Mutating a minibinder against a DUF1905 protein

The target is a DUF1905 domain-containing protein from Cytophagales.

Target sequence: MITFTSTLQKFQKKGEKSGWTYIEISAANANKLKPGTKVSFRVRGTLDGHKIEKTSILPMGEGQFILPFNASMRKGTGKTVGEKVKVSLELDERKLQLSADLIACLEDEPAALKFFKSLPPSHQQYFSKWIDGAKTIETKTKRITVTVMACAKQMGYGEMMRAYRDGVIQ

Starting binder sequence: QDFEELYRRFLRMRRQAMEEGDYDEFEEDMVMDMIEMAEDAYEEGDKDMFREFLEMFEFFVEMKRRQRELQ

A model of the two together, with the target as the first chain:
Amino acid sequence: MITFTSTLQKFQKKGEKSGWTYIEISAANANKLKPGTKVSFRVRGTLDGHKIEKTSILPMGEGQFILPFNASMRKGTGKTVGEKVKVSLELDERKLQLSADLIACLEDEPAALKFFKSLPPSHQQYFSKWIDGAKTIETKTKRITVTVMACAKQMGYGEMMRAYRDGVIQ
Amino acid sequence: QDFEELYRRFLRMRRQAMEEGDYDEFEEDMVMDMIEMAEDAYEEGDKDMFREFLEMFEFFVEMKRRQRELQ
Repeated sequence: MITFTSTLQKFQKKGEKSGWTYIEISAANANKLKPGTKVSFRVRGTLDGHKIEKTSILPMGEGQFILPFNASMRKGTGKTVGEKVKVSLELDERKLQLSADLIACLEDEPAALKFFKSLPPSHQQYFSKWIDGAKTIETKTKRITVTVMACAKQMGYGEMMRAYRDGVIQ
Repeated sequence: QDFEELYRRFLRMRRQAMEEGDYDEFEEDMVMDMIEMAEDAYEEGDKDMFREFLEMFEFFVEMKRRQRELQ
């Protein structure tokens, strides 16, 4: 667990006020969280007591990282750019579970289940993450339906997403 | 493009998206989902899926930029 206070920063470009708010994570602190990594990884902890988990921090070069300060964090802390936040973080390497709702629906479609299980675990996770990223039950149900249809047609995630974008699968 | 060139292209697009901003709460979540999926694919060494995620991300950022220009 690392603890530090950070002043909320904003991505700025020449007079822009619309950039993202973020927390800087020094190279020293990032190295304490996960030594020697240069790619994003997930953390858990608190921001002024607001709990976060399985939250990605993003590399910014020179061993530095950022934690993007999203709407949930803004609401949970009541903080905005220029204000200070007490940050407590630790590495979160807990495995992501596959969507139980997806698995249940695949079990009702044997051809789709067979194809899905034939995929590498990382590819199975692409579908699951997409489904669980939905903010409403209506959107989640749609994404499950599209995923099961795609798997029944032996379409990988990339092929499904192109078809979905192009209106070929609905 | 080799995998490291694709990753540098992704980092430039990520920075552009975060500098331009002007995303509502839903769009912020979509951008983060695309970034996270691309980072996951990169960590796994899955160049083909990384390219797919990068292209989806670039499309979203470009569509948002065009919407701002049509004001």

Every structure here, and every gain, loss or lack of change in binding, is computed rather than measured.

What happens when the starting binder takes M18E in helix 1 and E36F in helix 2? Predicted binding is greatly reduced. M18 originally nestles among the target's F11, W20, L58, I66 and P68, while E36 hydrogen-bonds to target S56. The mutant cannot be placed reliably. Burying a charge in that hydrophobic patch is plausibly costly, as is removing the hydrogen bond, but the effects cannot be separated.

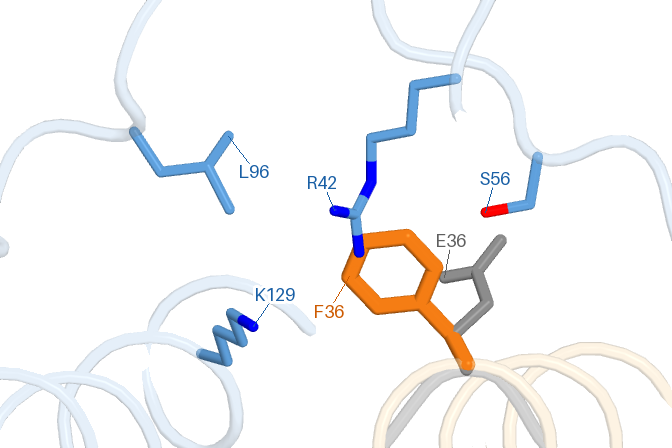
E36F, laid onto the earlier design's pose near target R42, S56 and K129, with the old side chain gray, the new one orange and target residues blue. These views use one predicted model apiece and draw its polar contacts as dashes; the text follows the consensus of the predictions, so the two can differ.

How does A41F, in helix 2, compare with the start? Predicted affinity decreases. The alanine only grazes target Y126, whereas phenylalanine presses against both Y126 and H123. Meanwhile, binder D46 loses its hydrogen bond to target H123, and binder D40 its salt bridges to target R42 and K129. The ring may add contact at the price of displacing its neighbors.

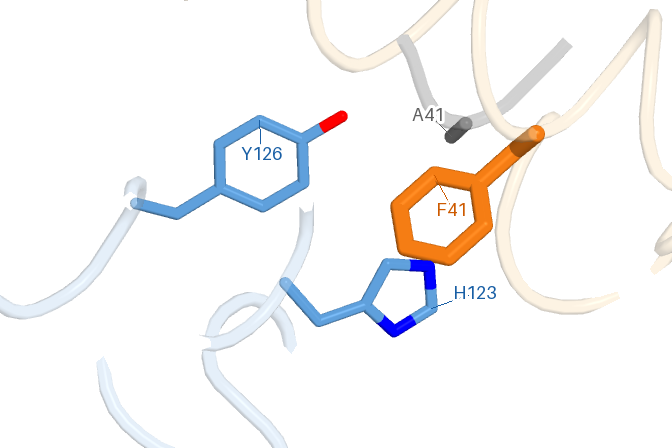
A41F beside target H123 and Y126.

What do F26Y and E28A, both in helix 2, do together? They are predicted to diminish binding. Tyrosine keeps phenylalanine's contact with target K135. Alanine, however, gives up E28's salt bridge to target R74 and most of its contact with target W20, a possible source of the decline. Binder D22 also loses a backbone hydrogen bond to target S18.

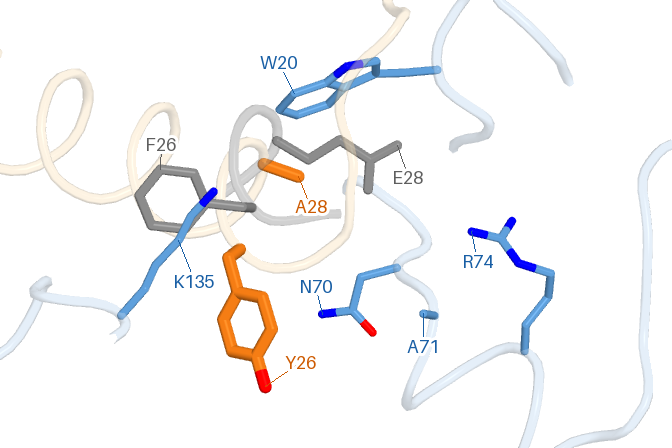
E28A and F26Y with target W20, R74 and K135.

Does E43D, in helix 2, make a difference? Predicted binding is essentially unchanged. Glutamate skims target K34, and the shorter aspartate skims target V39. With the charge preserved and so little contact, there seems little to gain or lose. The start remains the running best.

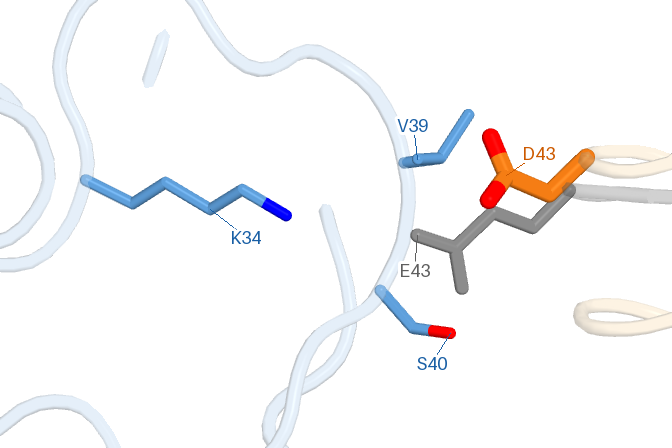
E43D near target K34, V39 and S40.

What about E28R with D46T, in the loop after helix 2? The pair is computed to be highly unfavorable, and the model finds no dependable pose. Arginine puts a positive charge where E28 pairs with target R74, and threonine replaces the aspartate that hydrogen-bonds to target H123. Charge repulsion, the loss of that bond, or both could be responsible.

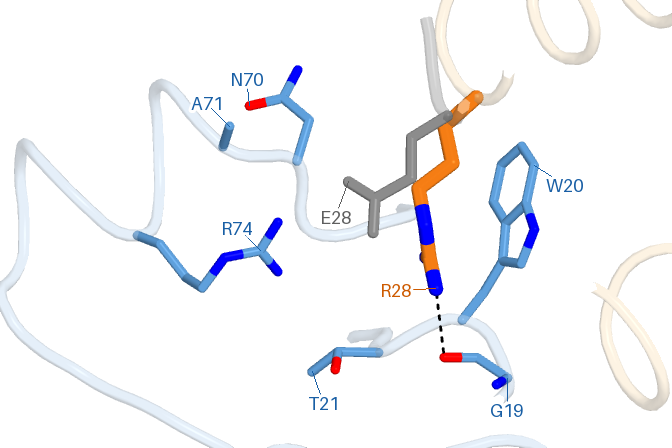
E28R with target W20, A71 and R74.

How does the binder respond to Y7E in helix 1 and V31F in helix 2? Predicted affinity decreases sharply. Y7 starts with only glancing contacts to target K38, V39 and P59, while V31 rests against target W20. Phenylalanine may be too large beside that tryptophan, but the mutant's placement is too uncertain to tell, and Y7E may contribute.

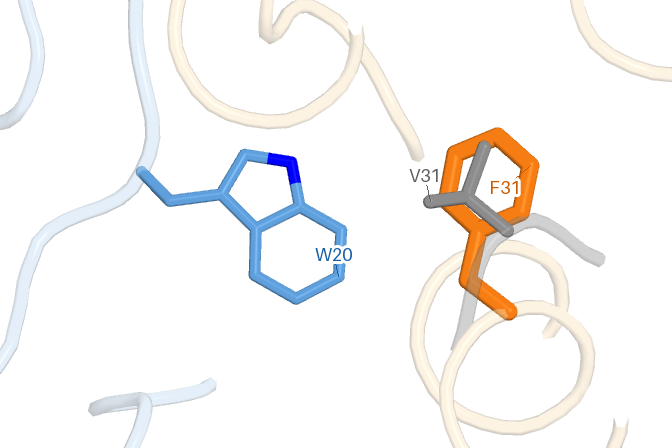
V31F beside target W20.

What follows from F26D in helix 2 and E52D in helix 3? Predicted binding is improved. D26 still touches target K135, now offering a complementary charge, and D52 keeps the salt bridge to target R162. Binder D33 gains contact with target K129, although the backbone hydrogen bonds to target S18 and the salt bridge from binder D40 to K129 disappear. An acid may suit the lysine better than a ring does, but neither mutation is tested alone. Both carry forward in the new running best.

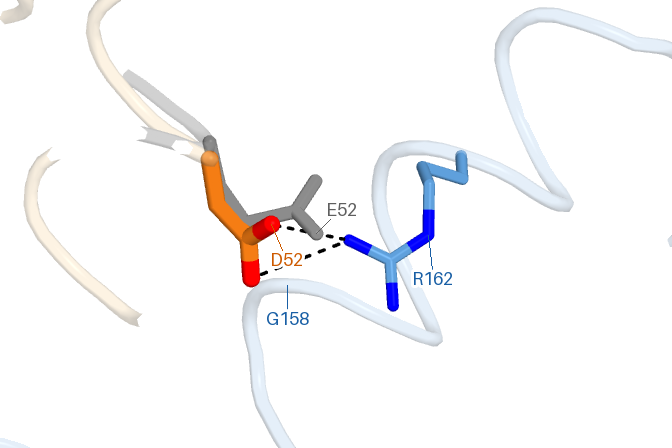
E52D with target G158 and R162.

How does this running best fare with E25Q and M37Y in helix 2, plus D52N? Predicted binding is reduced. Q25 loses glutamate's salt bridge to target K75, and N52 keeps only a hydrogen bond to target R162. Y37 touches the same target residues as methionine: Y126, K129 and Y157. Neutralizing acids that face basic residues is a reasonable explanation, though the tyrosine's bulk could also matter.

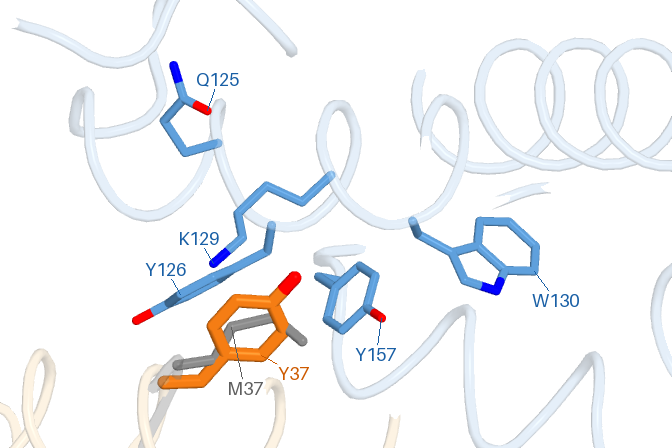
M37Y among target Y126, K129 and Y157.

What is the effect of D40Q alone, in helix 2? It is predicted to boost binding. Aspartate forms a salt bridge with target R42, while the longer, neutral glutamine lies against target S122. The contacts do not explain why this trade helps, but they show that a salt bridge is not always worth keeping. D40Q joins the running best.

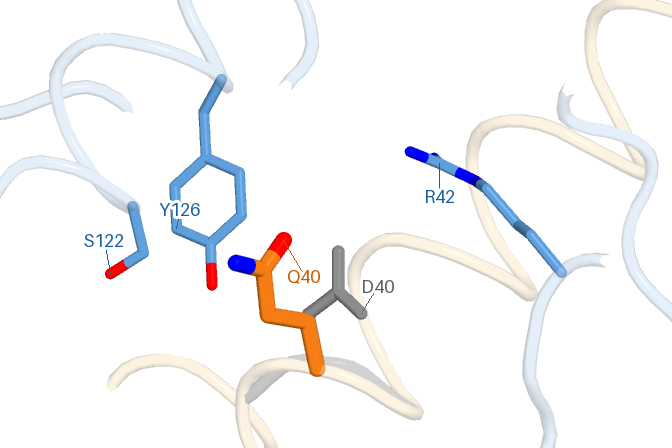
D40Q with target R42, S122 and Y126.

What if E19R in helix 1 is paired with E39S in helix 2? The combination is computed to be unfavorable. Position 19 shifts from target F11 to target K13, bringing like charges together, and binder E20 loses its salt bridge to that lysine. S39 hydrogen-bonds to target S40, which glutamate simply leans against. Repulsion near K13 may outweigh the new bond, though losing the acid at 39 could also count.

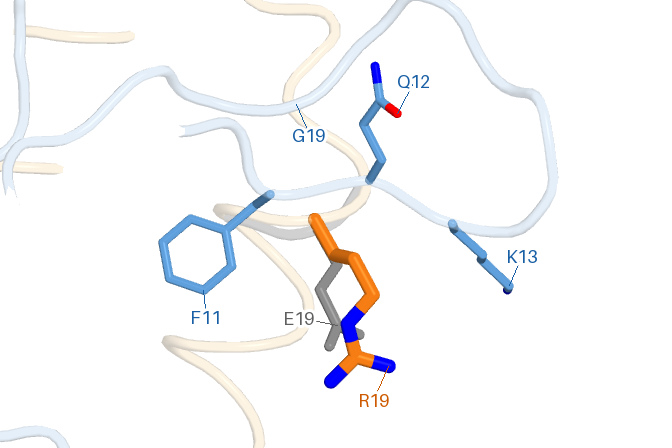
E19R near target F11, Q12 and K13.

Where do E28D, A41T and E44Y, all in helix 2, lead? Predicted affinity decreases steeply. D28 hydrogen-bonds to target W20 but lacks glutamate's bonds to target R74 and the A71 backbone. T41 gains a hydrogen bond to target Y126, while Y44 forfeits the one to target S122 and only brushes P120. As with A41F, enlarging position 41 coincides with binder D46 losing its bond to target H123. The new bonds apparently cannot replace the old ones.

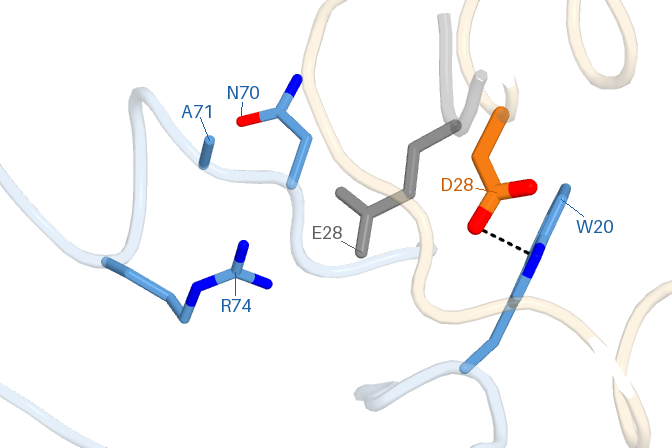
E28D with target W20, A71 and R74.

What comes of combining E19L, M32I in helix 2, and E39D? Predicted affinity increases. L19 extends its contacts from target F11 to Q12 and K13. I32 retains methionine's hydrophobic partners, target W20, L58 and P68. D39 touches target V39 and hydrogen-bonds to both the side chain and backbone of target S40. Binder L11 and R14 also gain contact with target M60, as R14 and M18 leave target L58. Broader nonpolar contact and the new hydrogen bonds may share the credit. All three mutations enter the running best.

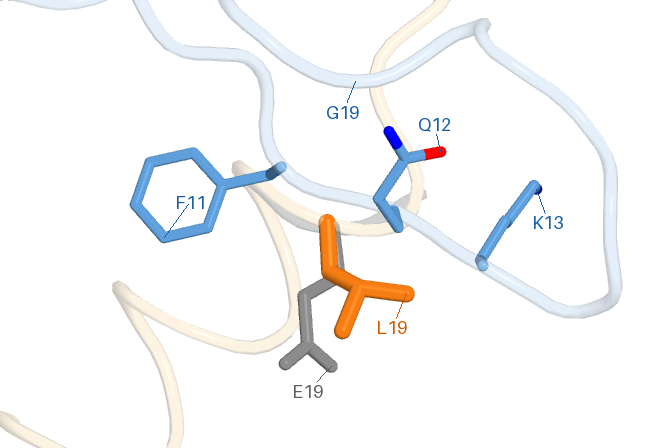
E19L with target F11, Q12 and K13.

How do I35V and D39S in helix 2, with M56Q in helix 3, compare? They are predicted to diminish binding. The smaller V35 still reaches target L58. S39 keeps the hydrogen bond to target S40's backbone but not to its side chain, and Q56 largely withdraws from target Y157 and M161. Helix 1 also loses contact with target M60. Several modest losses may be adding up.

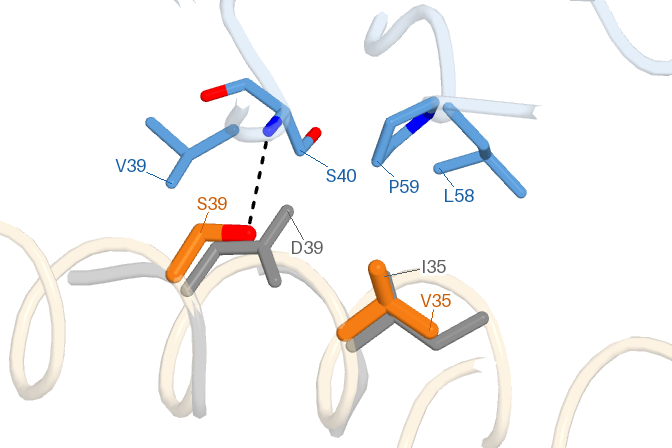
D39S and I35V with target V39, S40 and L58.

What happens with M18V, D39S and, in helix 3, F59M? Predicted binding is severely reduced. V18 still touches target W20 and I66, but loses F11, M60 and the backbone hydrogen bond to W20. S39 again lacks the bond to target S40's side chain, while M59 keeps phenylalanine's contact with target R165. Both designs that replace M18 suffer large predicted losses, suggesting that its long nonpolar chain matters, although neither isolates it.

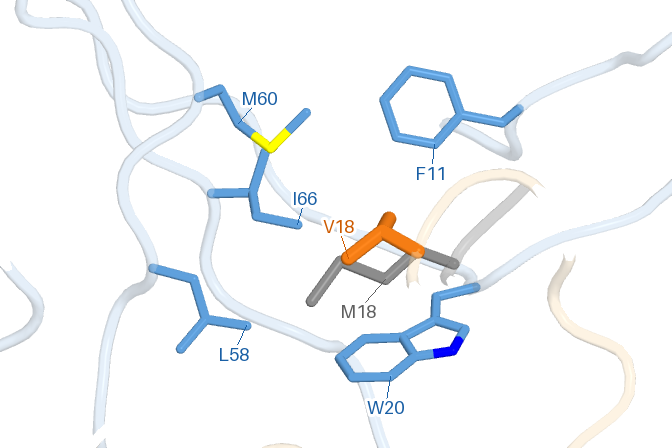
M18V among target F11, W20, M60 and I66.

Does E28Q alone change anything? Its computed effect is roughly neutral. Glutamate in the running best already lacks the salt bridge to target R74, and glutamine preserves the contact with target W20. Taken with the alanine, arginine and aspartate designs, this suggests that size and fit now matter more here than negative charge. E28 stays.

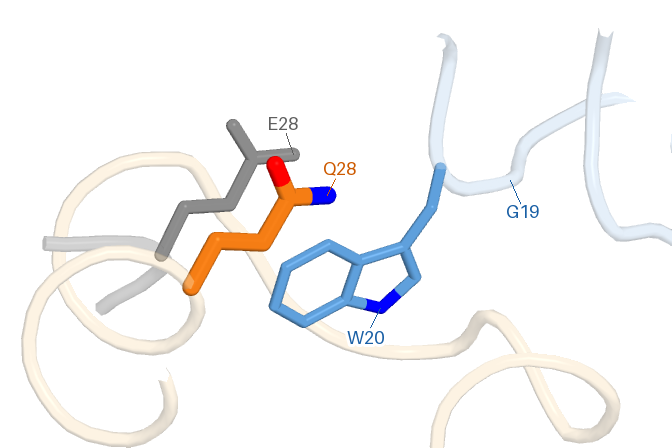
E28Q with target G19 and W20.

And M56R alone? Predicted affinity holds about steady. Methionine lies against target Y157 and M161, whereas arginine hydrogen-bonds to Y157, and binder F59 loses contact with target R165. The new bond may offset the lost packing, something glutamine does not supply at this position. M56 stays.

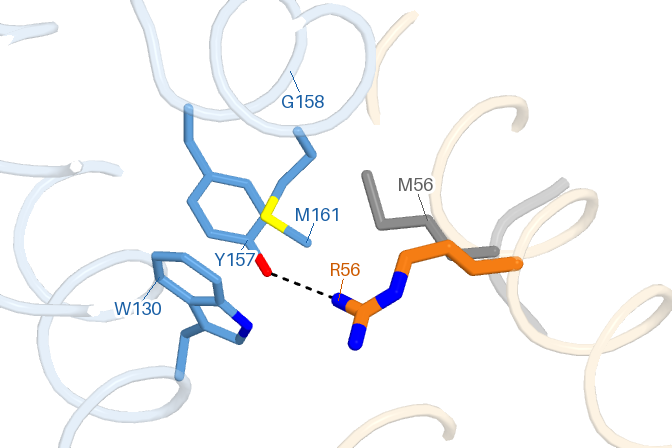
M56R with target Y157 and M161.

The best design overall carries E19L, F26D, M32I, E39D, D40Q and E52D. Its predicted binding is greatly improved over the start, and its interface is modelled with confidence.

Final binder sequence: QDFEELYRRFLRMRRQAMLEGDYDEDEEDMVIDMIEMADQAYEEGDKDMFRDFLEMFEFFVEMKRRQRELQ

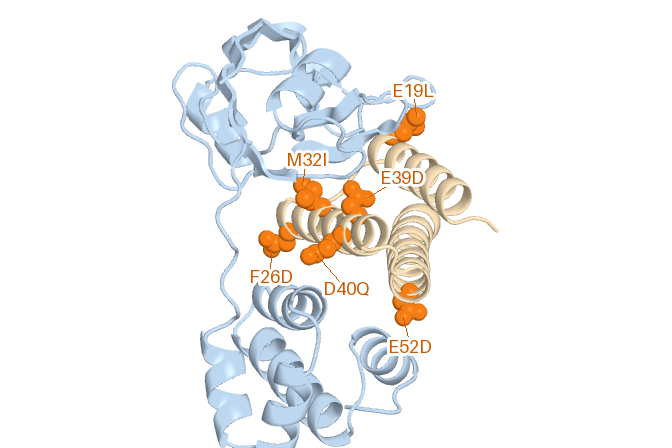
The final complex, with the target pale blue, the binder pale orange and the side chains that differ from the start as orange spheres.

The predictions favor a binder that covers the target's hydrophobic patch of F11, W20, L58, M60, I66 and P68. That means methionine at binder position 18 and aliphatic side chains at 19, 31, 32 and 35, with glutamate or glutamine at 28 against target W20. Binder M37, M49 and F53 cover a second patch around target Y126 and Y157, where neighboring position 56 accepts methionine or arginine.

Around these patches, the favored binder has acids at 26 and 52, facing target K135 and R162, and at 36, facing target R42, S56 and K129. Binder D39, E44 and D46 hydrogen-bond to target S40, S122 and H123, respectively, and position 40 prefers glutamine to aspartate.

The predictions argue against a charged or short residue at binder position 18, extra bulk at 31 or 41, arginine at 19 or 28, and neutralizing 25 and 52. Of these warnings, only phenylalanine at 41 is tested alone; the rest are inferences from designs with several mutations.